A binder at this site has to cover the exposed face of a beta sheet, where aromatic and small polar side chains lie among acidic ones. The chemical problem is to bury nonpolar surface while finding partners for the polar groups that lose their water. The target is a pilus assembly transmembrane protein from the Rhizobium/Agrobacterium group, possibly a single domain of it.

Target sequence: MTPSFSAKMPRPNAPETIDLEFAVENALAIAEDIDGPDVFVTADGPKIVLSGWLATEEEIDRAGKIAATICGIARVDNQIVRG

Starting binder: SHLSRDELVRATRRLFAEAIALIERKSGDRELIEALRRQEAILLRKAEFHPQSFDIDKVRRMLRRPVARA

Structure prediction before any mutation:
Amino acid sequence: MTPSFSAKMPRPNAPETIDLEFAVENALAIAEDIDGPDVFVTADGPKIVLSGWLATEEEIDRAGKIAATICGIARVDNQIVRG
Amino acid sequence: SHLSRDELVRATRRLFAEAIALIERKSGDRELIEALRRQEAILLRKAEFHPQSFDIDKVRRMLRRPVARA
Repeated sequence: MTPSFSAKMPRPNAPETIDLEFAVENALAIAEDIDGPDVFVTADGPKIVLSGWLATEEEIDRAGKIAATICGIARVDNQIVRG
Repeated sequence: SHLSRDELVRATRRLFAEAIALIERKSGDRELIEALRRQEAILLRKAEFHPQSFDIDKVRRMLRRPVARA
């Protein structure tokens, strides 16, 4: 018998963190003031990591604020690079 | 066709290695190369843990920007 949340999840990503990854991805994809296709969202343990490249600090900050609105500021790890 | 988890990890590593090699030849911008290595580590975790949602073509498109900047 297989446990419902066993070692088959290699990182301890809570189910709600995986759902948050999809929600943030969708929100960034439709944001008009961000070039969303160049941003990746990764659930990593309790964190939602933002990565990729955006042209301006304003876009990077905006992406972080969108993510924080969805999953709470404490979960957001904004690793987007200006480029 | 559909790529397996291992194929996605290998493809991601190859794409980043190719981008880094191009940047090294064009400018050798160490800060840009370090940024790509950091991004690679993040995306390798995504490919490993969420292969079904991993979009390798998106990685290829994203890498155009740092290579063009080099």

Every structure and effect described here comes from a computational prediction of the complex, not from measurement.

The binder is a 70-residue miniprotein that meets the target with helix 2, helix 3 and the loop between them. Each replacement is made in the current lead, the best binder so far, which at first is the starting design.

Trial 1 is Ser53Arg + Arg65Glu + Arg69Phe. Loop residue Ser53 rests on target Phe22. In helix 3, Arg65 forms salt bridges with target Asp35 and Asp38 and contacts target Trp53, while Arg69 hydrogen-bonds to the backbone of target Gly83. Following these replacements, the binder is predicted to bind far less tightly. No reliable pose emerges. A carboxylate facing two aspartates is a plausible cause, though the three changes cannot be separated.

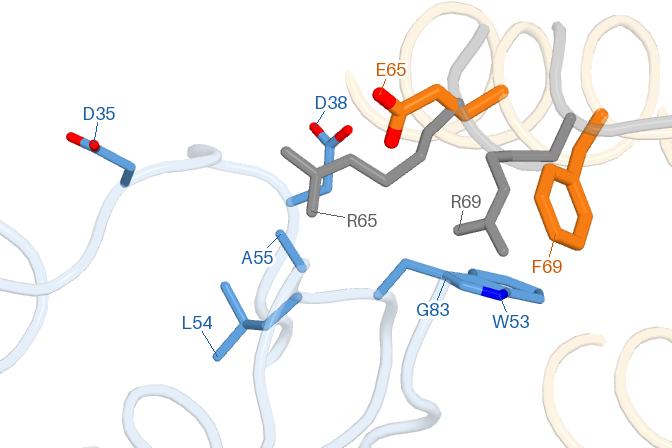
Arg65Glu + Arg69Phe near target Asp35, Asp38, Trp53 and Gly83, with old side chains gray, new ones orange and target residues blue. Only one of the repeated predictions is pictured each time, with dashes for its possible hydrogen bonds; the discussion ignores those that don't recur across predictions.

Trial 2 is Leu32Asn, in helix 2, where the leucine only grazes target Trp53. For this binder, predicted association is about on par with the current lead, which stays. The asparagine finds no lasting partner, and binder Ser53 loses its contact with target Phe22. Neither contact seems to contribute much.

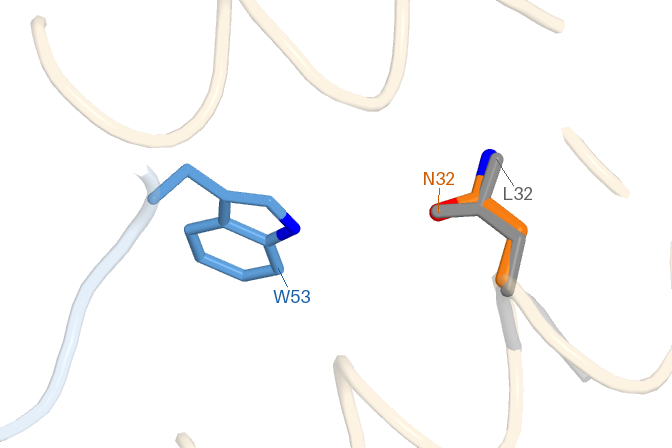
Leu32Asn with target Trp53.

Trial 3 is Arg38Tyr + Lys46Gln + Met62Arg. In helix 2, Arg38 just reaches target Gln79, while Lys46 pairs with target Glu21 and Glu25, hydrogen-bonds to the Val41 backbone and lies against Thr42. Met62 of helix 3 covers target Phe40 and Trp53. The combination is likely a large setback. Its placement on the target is uncertain. Removing a paired charge and adding one over aromatic rings could each be costly.

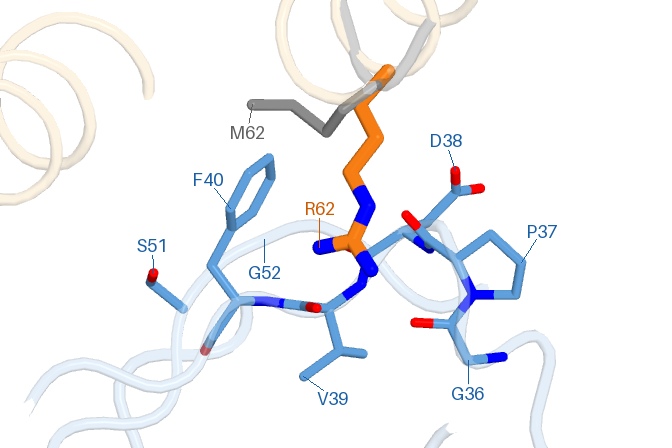
Met62Arg, with the variant laid onto the earlier design's pose, near target Asp38, Phe40 and Ser51.

Trial 4 is Arg65Leu. Besides pairing with target Asp35 and Asp38, this helix 3 arginine lies against target Trp53 and hydrogen-bonds to its backbone. Swapped into the current lead, the change impairs predicted binding. Leucine keeps the tryptophan contact but none of the polar ones, suggesting that nonpolar contact alone is a poor substitute beside these acids.

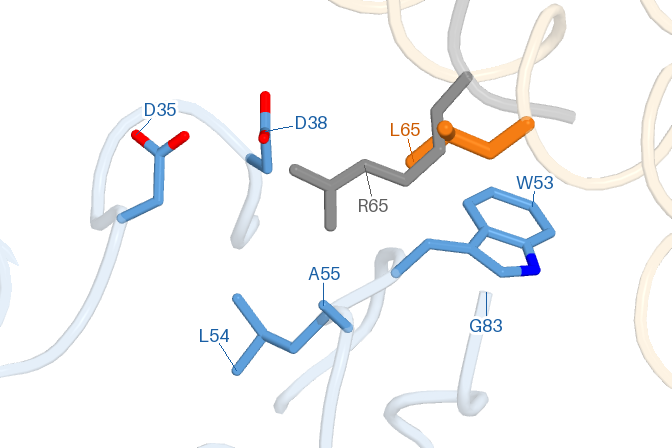
Arg65Leu with target Asp35, Asp38 and Trp53.

Trial 5 is Arg38Ser, shortening the helix 2 residue that brushes target Gln79. Following this replacement, the binder is expected to bind about as tightly as the current lead, which is kept. Serine makes no persistent contact, so the arginine appears peripheral to the interface.

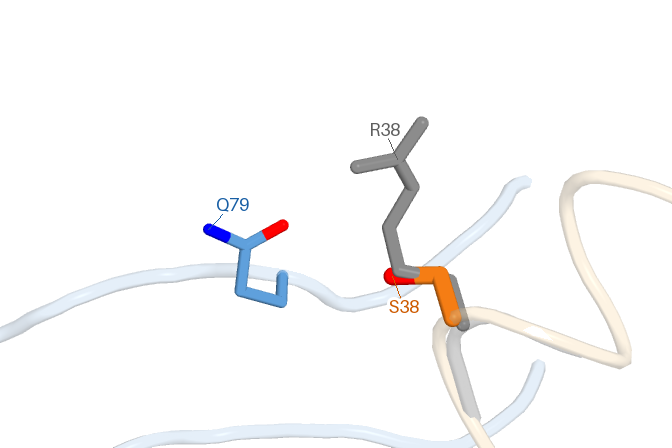
Arg38Ser with target Gln79.

Trial 6 is Phe54Leu, at a loop position where phenylalanine has no consistent contact with the target. For the binder carrying it, predicted association is favored over the current lead. Leucine settles against target Phe40, joining binder Leu43, Val59 and Met62 around that ring. The smaller, branched side chain probably fits where a rigid aromatic ring does not. This variant becomes the current lead.

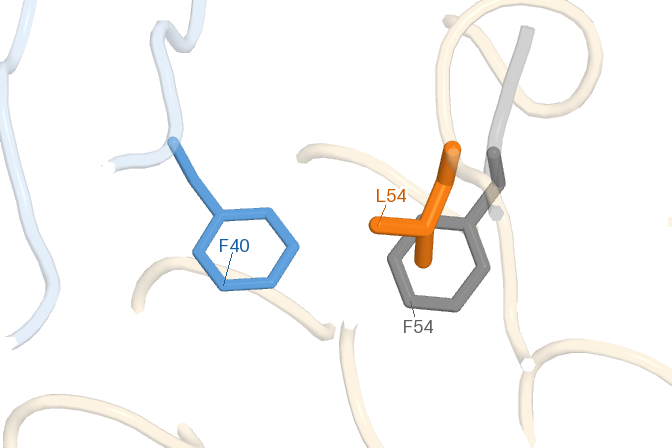
Phe54Leu with target Phe40.

Trial 7 is Lys46Arg. The helix 2 lysine links target Glu21, Glu25 and the Val41 backbone, and touches target Thr42. The replacement is likely a large setback. Arginine retains all these contacts except the salt bridge to Glu21. Positive charge alone seems insufficient: the compact ammonium group of lysine may reach its partners in a geometry that a broad, flat guanidinium cannot reproduce.

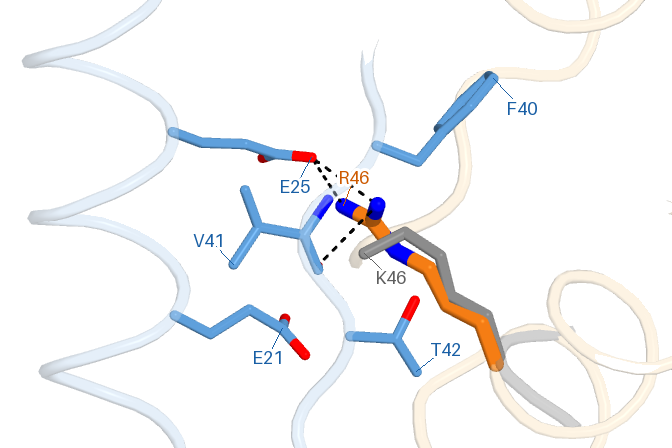
Lys46Arg with target Glu21, Glu25, Val41 and Thr42.

Trial 8 is His50Arg. In the current lead, this loop histidine sits against target Ile18 and Ala43 and hydrogen-bonds to the latter's backbone. Once swapped in, the change weakens modelled binding. Arginine keeps the Ile18 contact and gains a salt bridge to target Glu21, but leaves Ala43. The new ion pair apparently does not repay that loss, perhaps because binder Lys46 already engages the same glutamate.

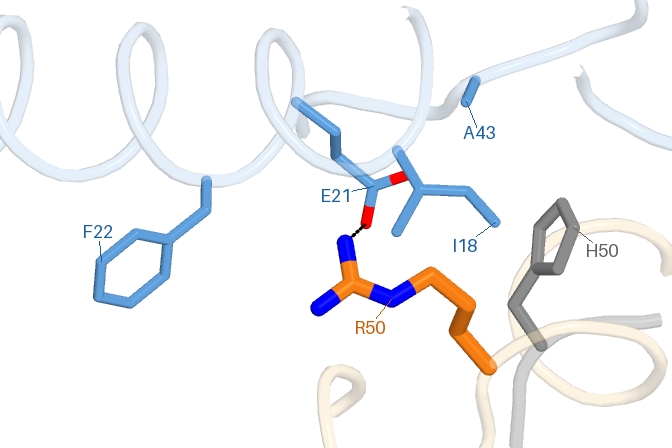
His50Arg with target Ile18, Glu21 and Ala43.

Trial 9 is Ala35Gly + Ser53Lys + Arg61Gln. Ala35 of helix 2 touches target Trp53, loop Ser53 now hydrogen-bonds to target Glu21, and Arg61 of helix 3 skims target Asp38. With these replacements, the binder is predicted to hold the target much less tightly. The new lysine forms a salt bridge with target Glu21, but the glycine and glutamine have no stable partners. Binder His50 also loses its packing against target Ala43, as does binder Met62 against target Asp38. Lost packing and a helix loosened by glycine may both contribute.

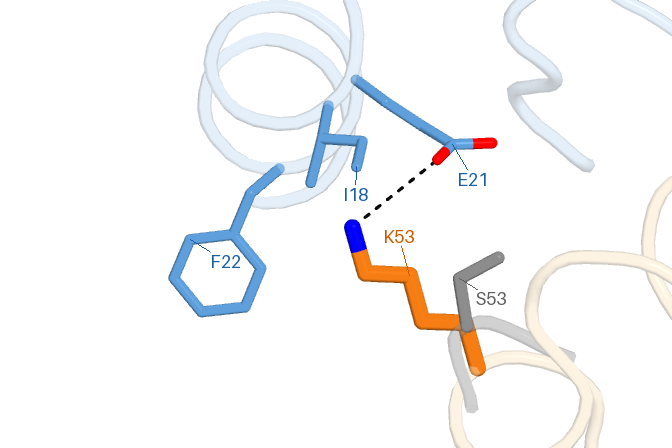
Ser53Lys with target Ile18, Glu21 and Phe22.

Trial 10 is Ala19Ser, in helix 1, where the alanine lies away from the target. For this binder, computed association is disfavored relative to the current lead. Serine does not engage the target either, so the contacts do not explain the result. An effect on the binder's own fold is possible.

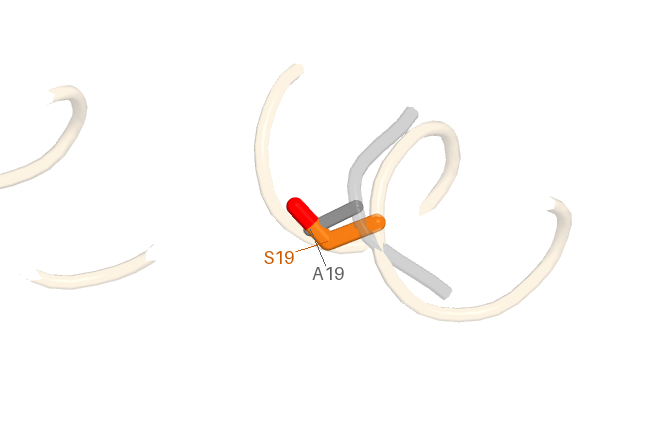
Ala19Ser, with no target residue close enough to be drawn.

Trial 11 is Lys58Ser. This helix 3 lysine lies along target Pro37 and Phe40 and hydrogen-bonds to the backbone of target Val39. The replacement is likely a setback. Serine touches only Phe40. Farther off, binder Gln39 loses its packing against target Gly52, and binder Arg65 its hydrogen bond to the target Trp53 backbone. Lysine's length probably matters, letting it cover surface and still reach a backbone carbonyl.

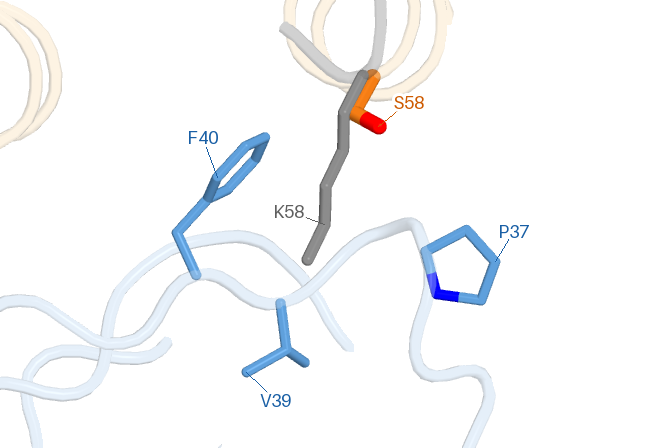
Lys58Ser with target Pro37, Val39 and Phe40.

Trial 12 is Ser53Glu, replacing the loop serine that hydrogen-bonds to target Glu21. Placed in the current lead, the change severely impairs predicted binding. The new carboxylate sits close to target Glu21 and Glu25, so repulsion between like charges is the probable reason.

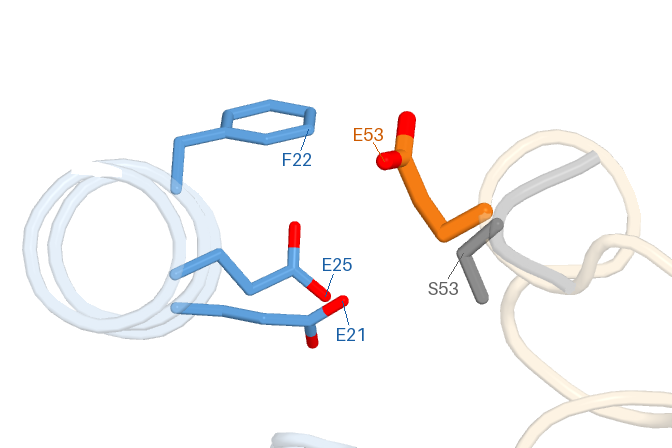
Ser53Glu with target Glu21, Phe22 and Glu25.

Trial 13 is Ala19Ser + Phe49Arg + Pro66Arg. Neither Ala19 in helix 1 nor Phe49 in helix 2 keeps contact with the target, while Pro66 in helix 3 rests on target Trp53. Following these replacements, the binder is predicted to bind far more tightly. Arg49 hydrogen-bonds to target Asn13, and Arg66 keeps the tryptophan contact while adding a salt bridge to target Asp38. Binder Arg65 gains packing against target Pro37 and Asp38. Binder Gln39 gains a hydrogen bond to target Ser51 and stops packing against Gly52, and both it and binder Ile42 let go of target Gln79.

Since Ala19Ser alone is unfavorable, the gain probably comes from one or both arginines, whose charge suits an acidic surface. All three replacements are carried into the new current lead.

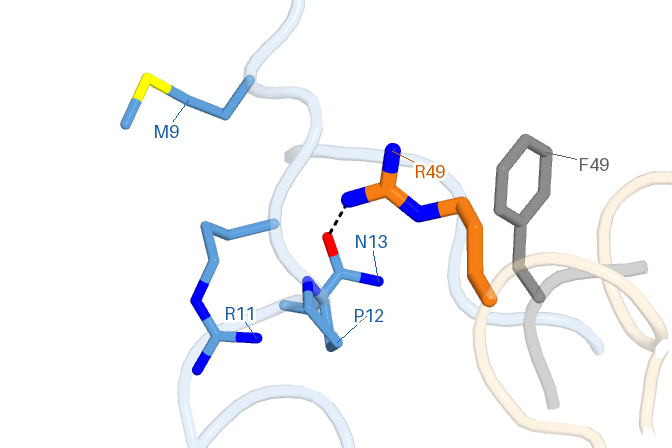
Phe49Arg with target Met9, Arg11, Pro12 and Asn13.

Trial 14 is Ser53Asn. The loop serine now makes only glancing contact with target Glu21 and Glu25. For the binder carrying asparagine, predicted association is roughly level with the current lead, which stays. Asn53 hydrogen-bonds to target Glu21, while binder Ile42 loses contact with target Ser51. A small, neutral polar residue seems acceptable here, even though the added bond brings no evident gain.

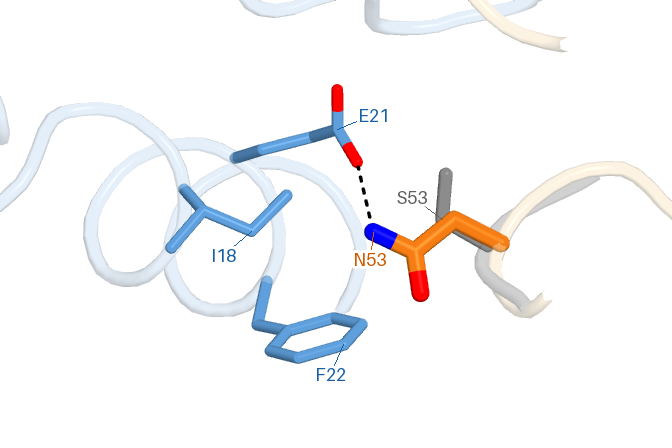
Ser53Asn with target Ile18, Glu21 and Phe22.

Trial 15 is Lys58Glu + Val59Ala + Arg66Ile, all in helix 3. Lys58 bonds to the target Val39 backbone and, like Val59, touches target Phe40. Arg66 engages target Asp38 and Trp53. The set is likely a setback. All three new residues keep their aromatic contacts, but the backbone bond and the salt bridge disappear. Binder Arg65 loses packing against target Pro37 and Asp38, while helix 2 readjusts and regains target Gln79. Giving up two positive groups and adding a negative one near an aspartate plausibly accounts for the loss.

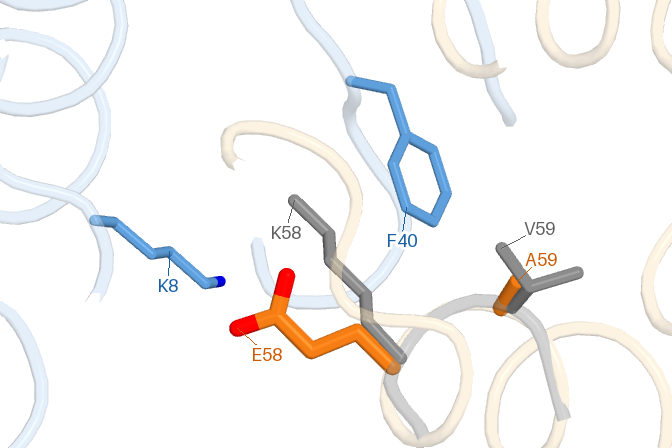
Lys58Glu + Val59Ala, with the old binder laid onto the new pose, near target Lys8 and Phe40.

Trial 16 is Ile42Pro + Arg49Leu + Arg66Lys. In helix 2, Ile42 covers target Thr42, Val49 and Ser51, and Arg49 bonds to target Asn13. In helix 3, Arg66 spans target Asp38 and Trp53. Swapped in together, these changes leave predicted binding about the same, and none is kept. Proline touches target Ser51 and makes a backbone hydrogen bond to target Thr42, leucine rests on target Asp44, and lysine preserves both contacts of Arg66. Binder Gln39 and His50 regain bonds to the target backbone, while binder Leu54 leaves target Phe40. Lysine appears able to stand in for arginine here. Proline usually disturbs a helix, so gains and losses may be cancelling.

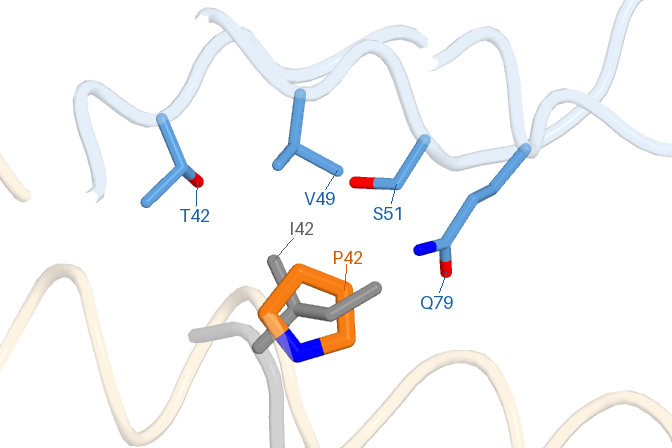
Ile42Pro with target Thr42, Val49, Ser51 and Gln79.

Trial 17 is Ile42Gln + Lys46Asn + Lys58Tyr. Ile42 of helix 2 lies on target Thr42, Val49 and Ser51. One turn along, Lys46 holds target Glu21, Glu25 and the Val41 backbone, and in helix 3 Lys58 reaches target Val39 and Phe40. After these replacements, the binder is expected to bind far less tightly. The pose is too uncertain for contacts to be read. Both lysines are sensitive to replacement on their own, so their joint loss is a reasonable suspect.

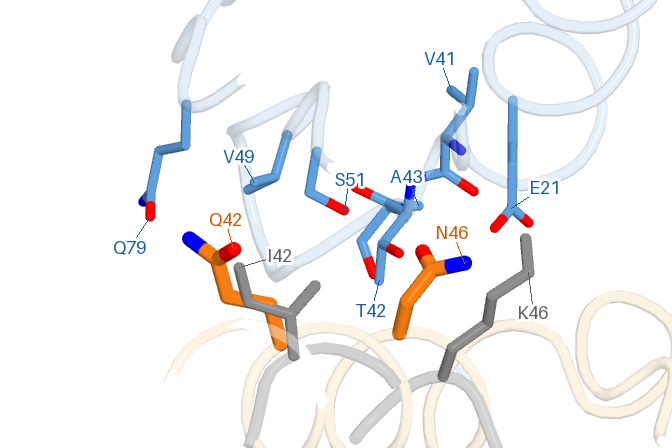
Ile42Gln + Lys46Asn, with the variant laid onto the earlier design's pose, near target Glu21, Val41, Thr42, Val49 and Ser51.

Trial 18 is Arg49Ile + Lys58Trp + Arg66Leu. Arg49 in helix 2 bonds to target Asn13, while Lys58 and Arg66 in helix 3 hold the target's Val39 backbone and Asp38, respectively, and lean on its aromatic rings. For this binder, predicted association is strongly disfavored relative to the current lead. No dependable arrangement on the target results. Exchanging three positive side chains for hydrophobic ones probably removes both attraction to the acidic surface and bonds that orient the binder.

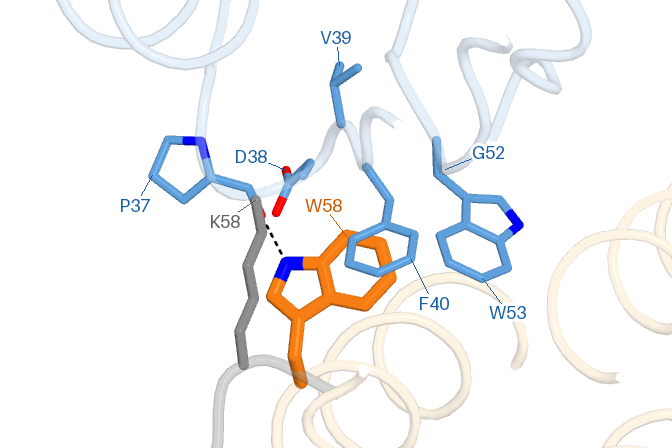
Lys58Trp with target Pro37, Asp38, Val39, Phe40 and Trp53.

Trial 19 is Leu43Ile + His50Asn + Arg66Phe. Leu43 of helix 2 touches target Phe40, loop His50 now bonds to target Asn13 and lies against target Ile18, and Arg66 of helix 3 contacts target Asp38 and Trp53. The combination is likely a large setback. The binder shifts on the target. Isoleucine still touches Phe40, asparagine has no regular partner, and phenylalanine covers target Trp53 and Val81. Binder Arg61 picks up a salt bridge to target Asp38, but binder Leu36 and Gln39 come off the tryptophan. The new contacts apparently fail to offset those lost, and no one replacement can be singled out.

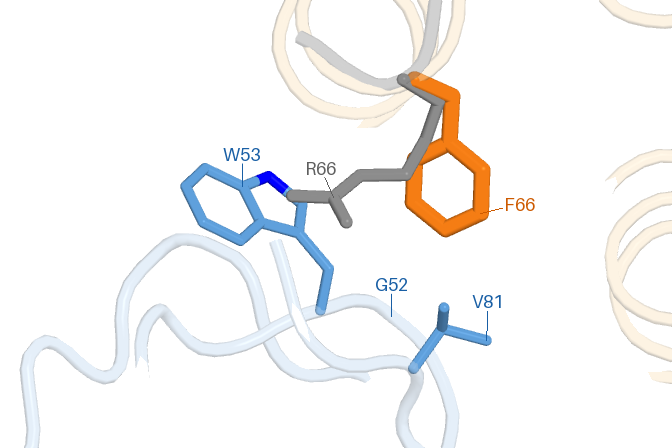
Arg66Phe, with the old binder laid onto the new pose, near target Gly52, Trp53 and Val81.

The best design overall comes from trial 13 and carries Ala19Ser + Phe49Arg + Phe54Leu + Pro66Arg. Its interface is modelled with confidence, and it is predicted to bind far better than the starting design.

Final binder: SHLSRDELVRATRRLFAESIALIERKSGDRELIEALRRQEAILLRKAERHPQSLDIDKVRRMLRRRVARA

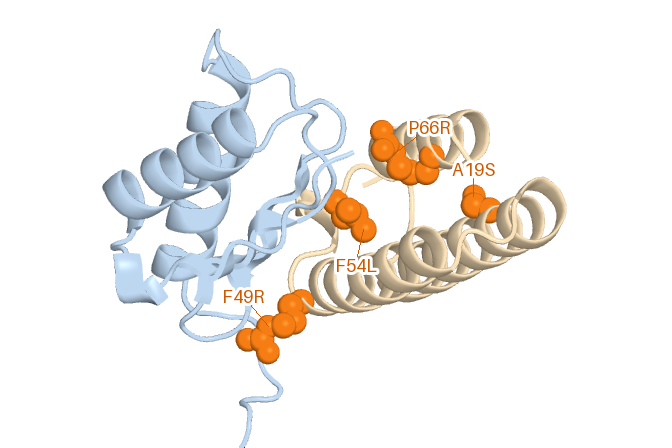
The whole final complex, with the target pale blue, the binder pale orange and the side chains that differ from the start as orange spheres.

The predictions favor a binder that covers target Phe40 and Trp53 with aliphatic side chains and meets the surrounding acids with well-placed positive charges. Binder Leu43, Leu54, Val59 and Met62 surround the phenylalanine, with leucine preferred to an aromatic phenylalanine at position 54. Binder Leu32, Leu36 and Met62 cover the tryptophan. Binder Gln39 and Ile42 lie on the sheet and Arg45 pairs with target Asp44, although none of these three is tested alone.

Among the binder's charges, the predictions strongly prefer lysine to arginine at 46, where it joins target Glu21, Glu25 and the Val41 backbone. They also favor lysine at 58, reaching the target Val39 backbone, and arginine at 65, beside target Asp38. Arginine or lysine suits position 66, and arginine at 49 can reach target Asn13, but that evidence comes only from combined replacements. In the binder's loop, histidine is favored at 50 and a small neutral polar residue at 53. Positions 32 and 38 tolerate the polar replacements tried, and Ser19 is carried along with no sign of a benefit of its own.

The predictions disfavor acidic side chains near the target's carboxylates, shortening a lysine that reaches the target backbone, and trading the paired charges of helix 3 for hydrophobic side chains. They also give little reason to add a salt bridge at the expense of existing packing and backbone hydrogen bonds.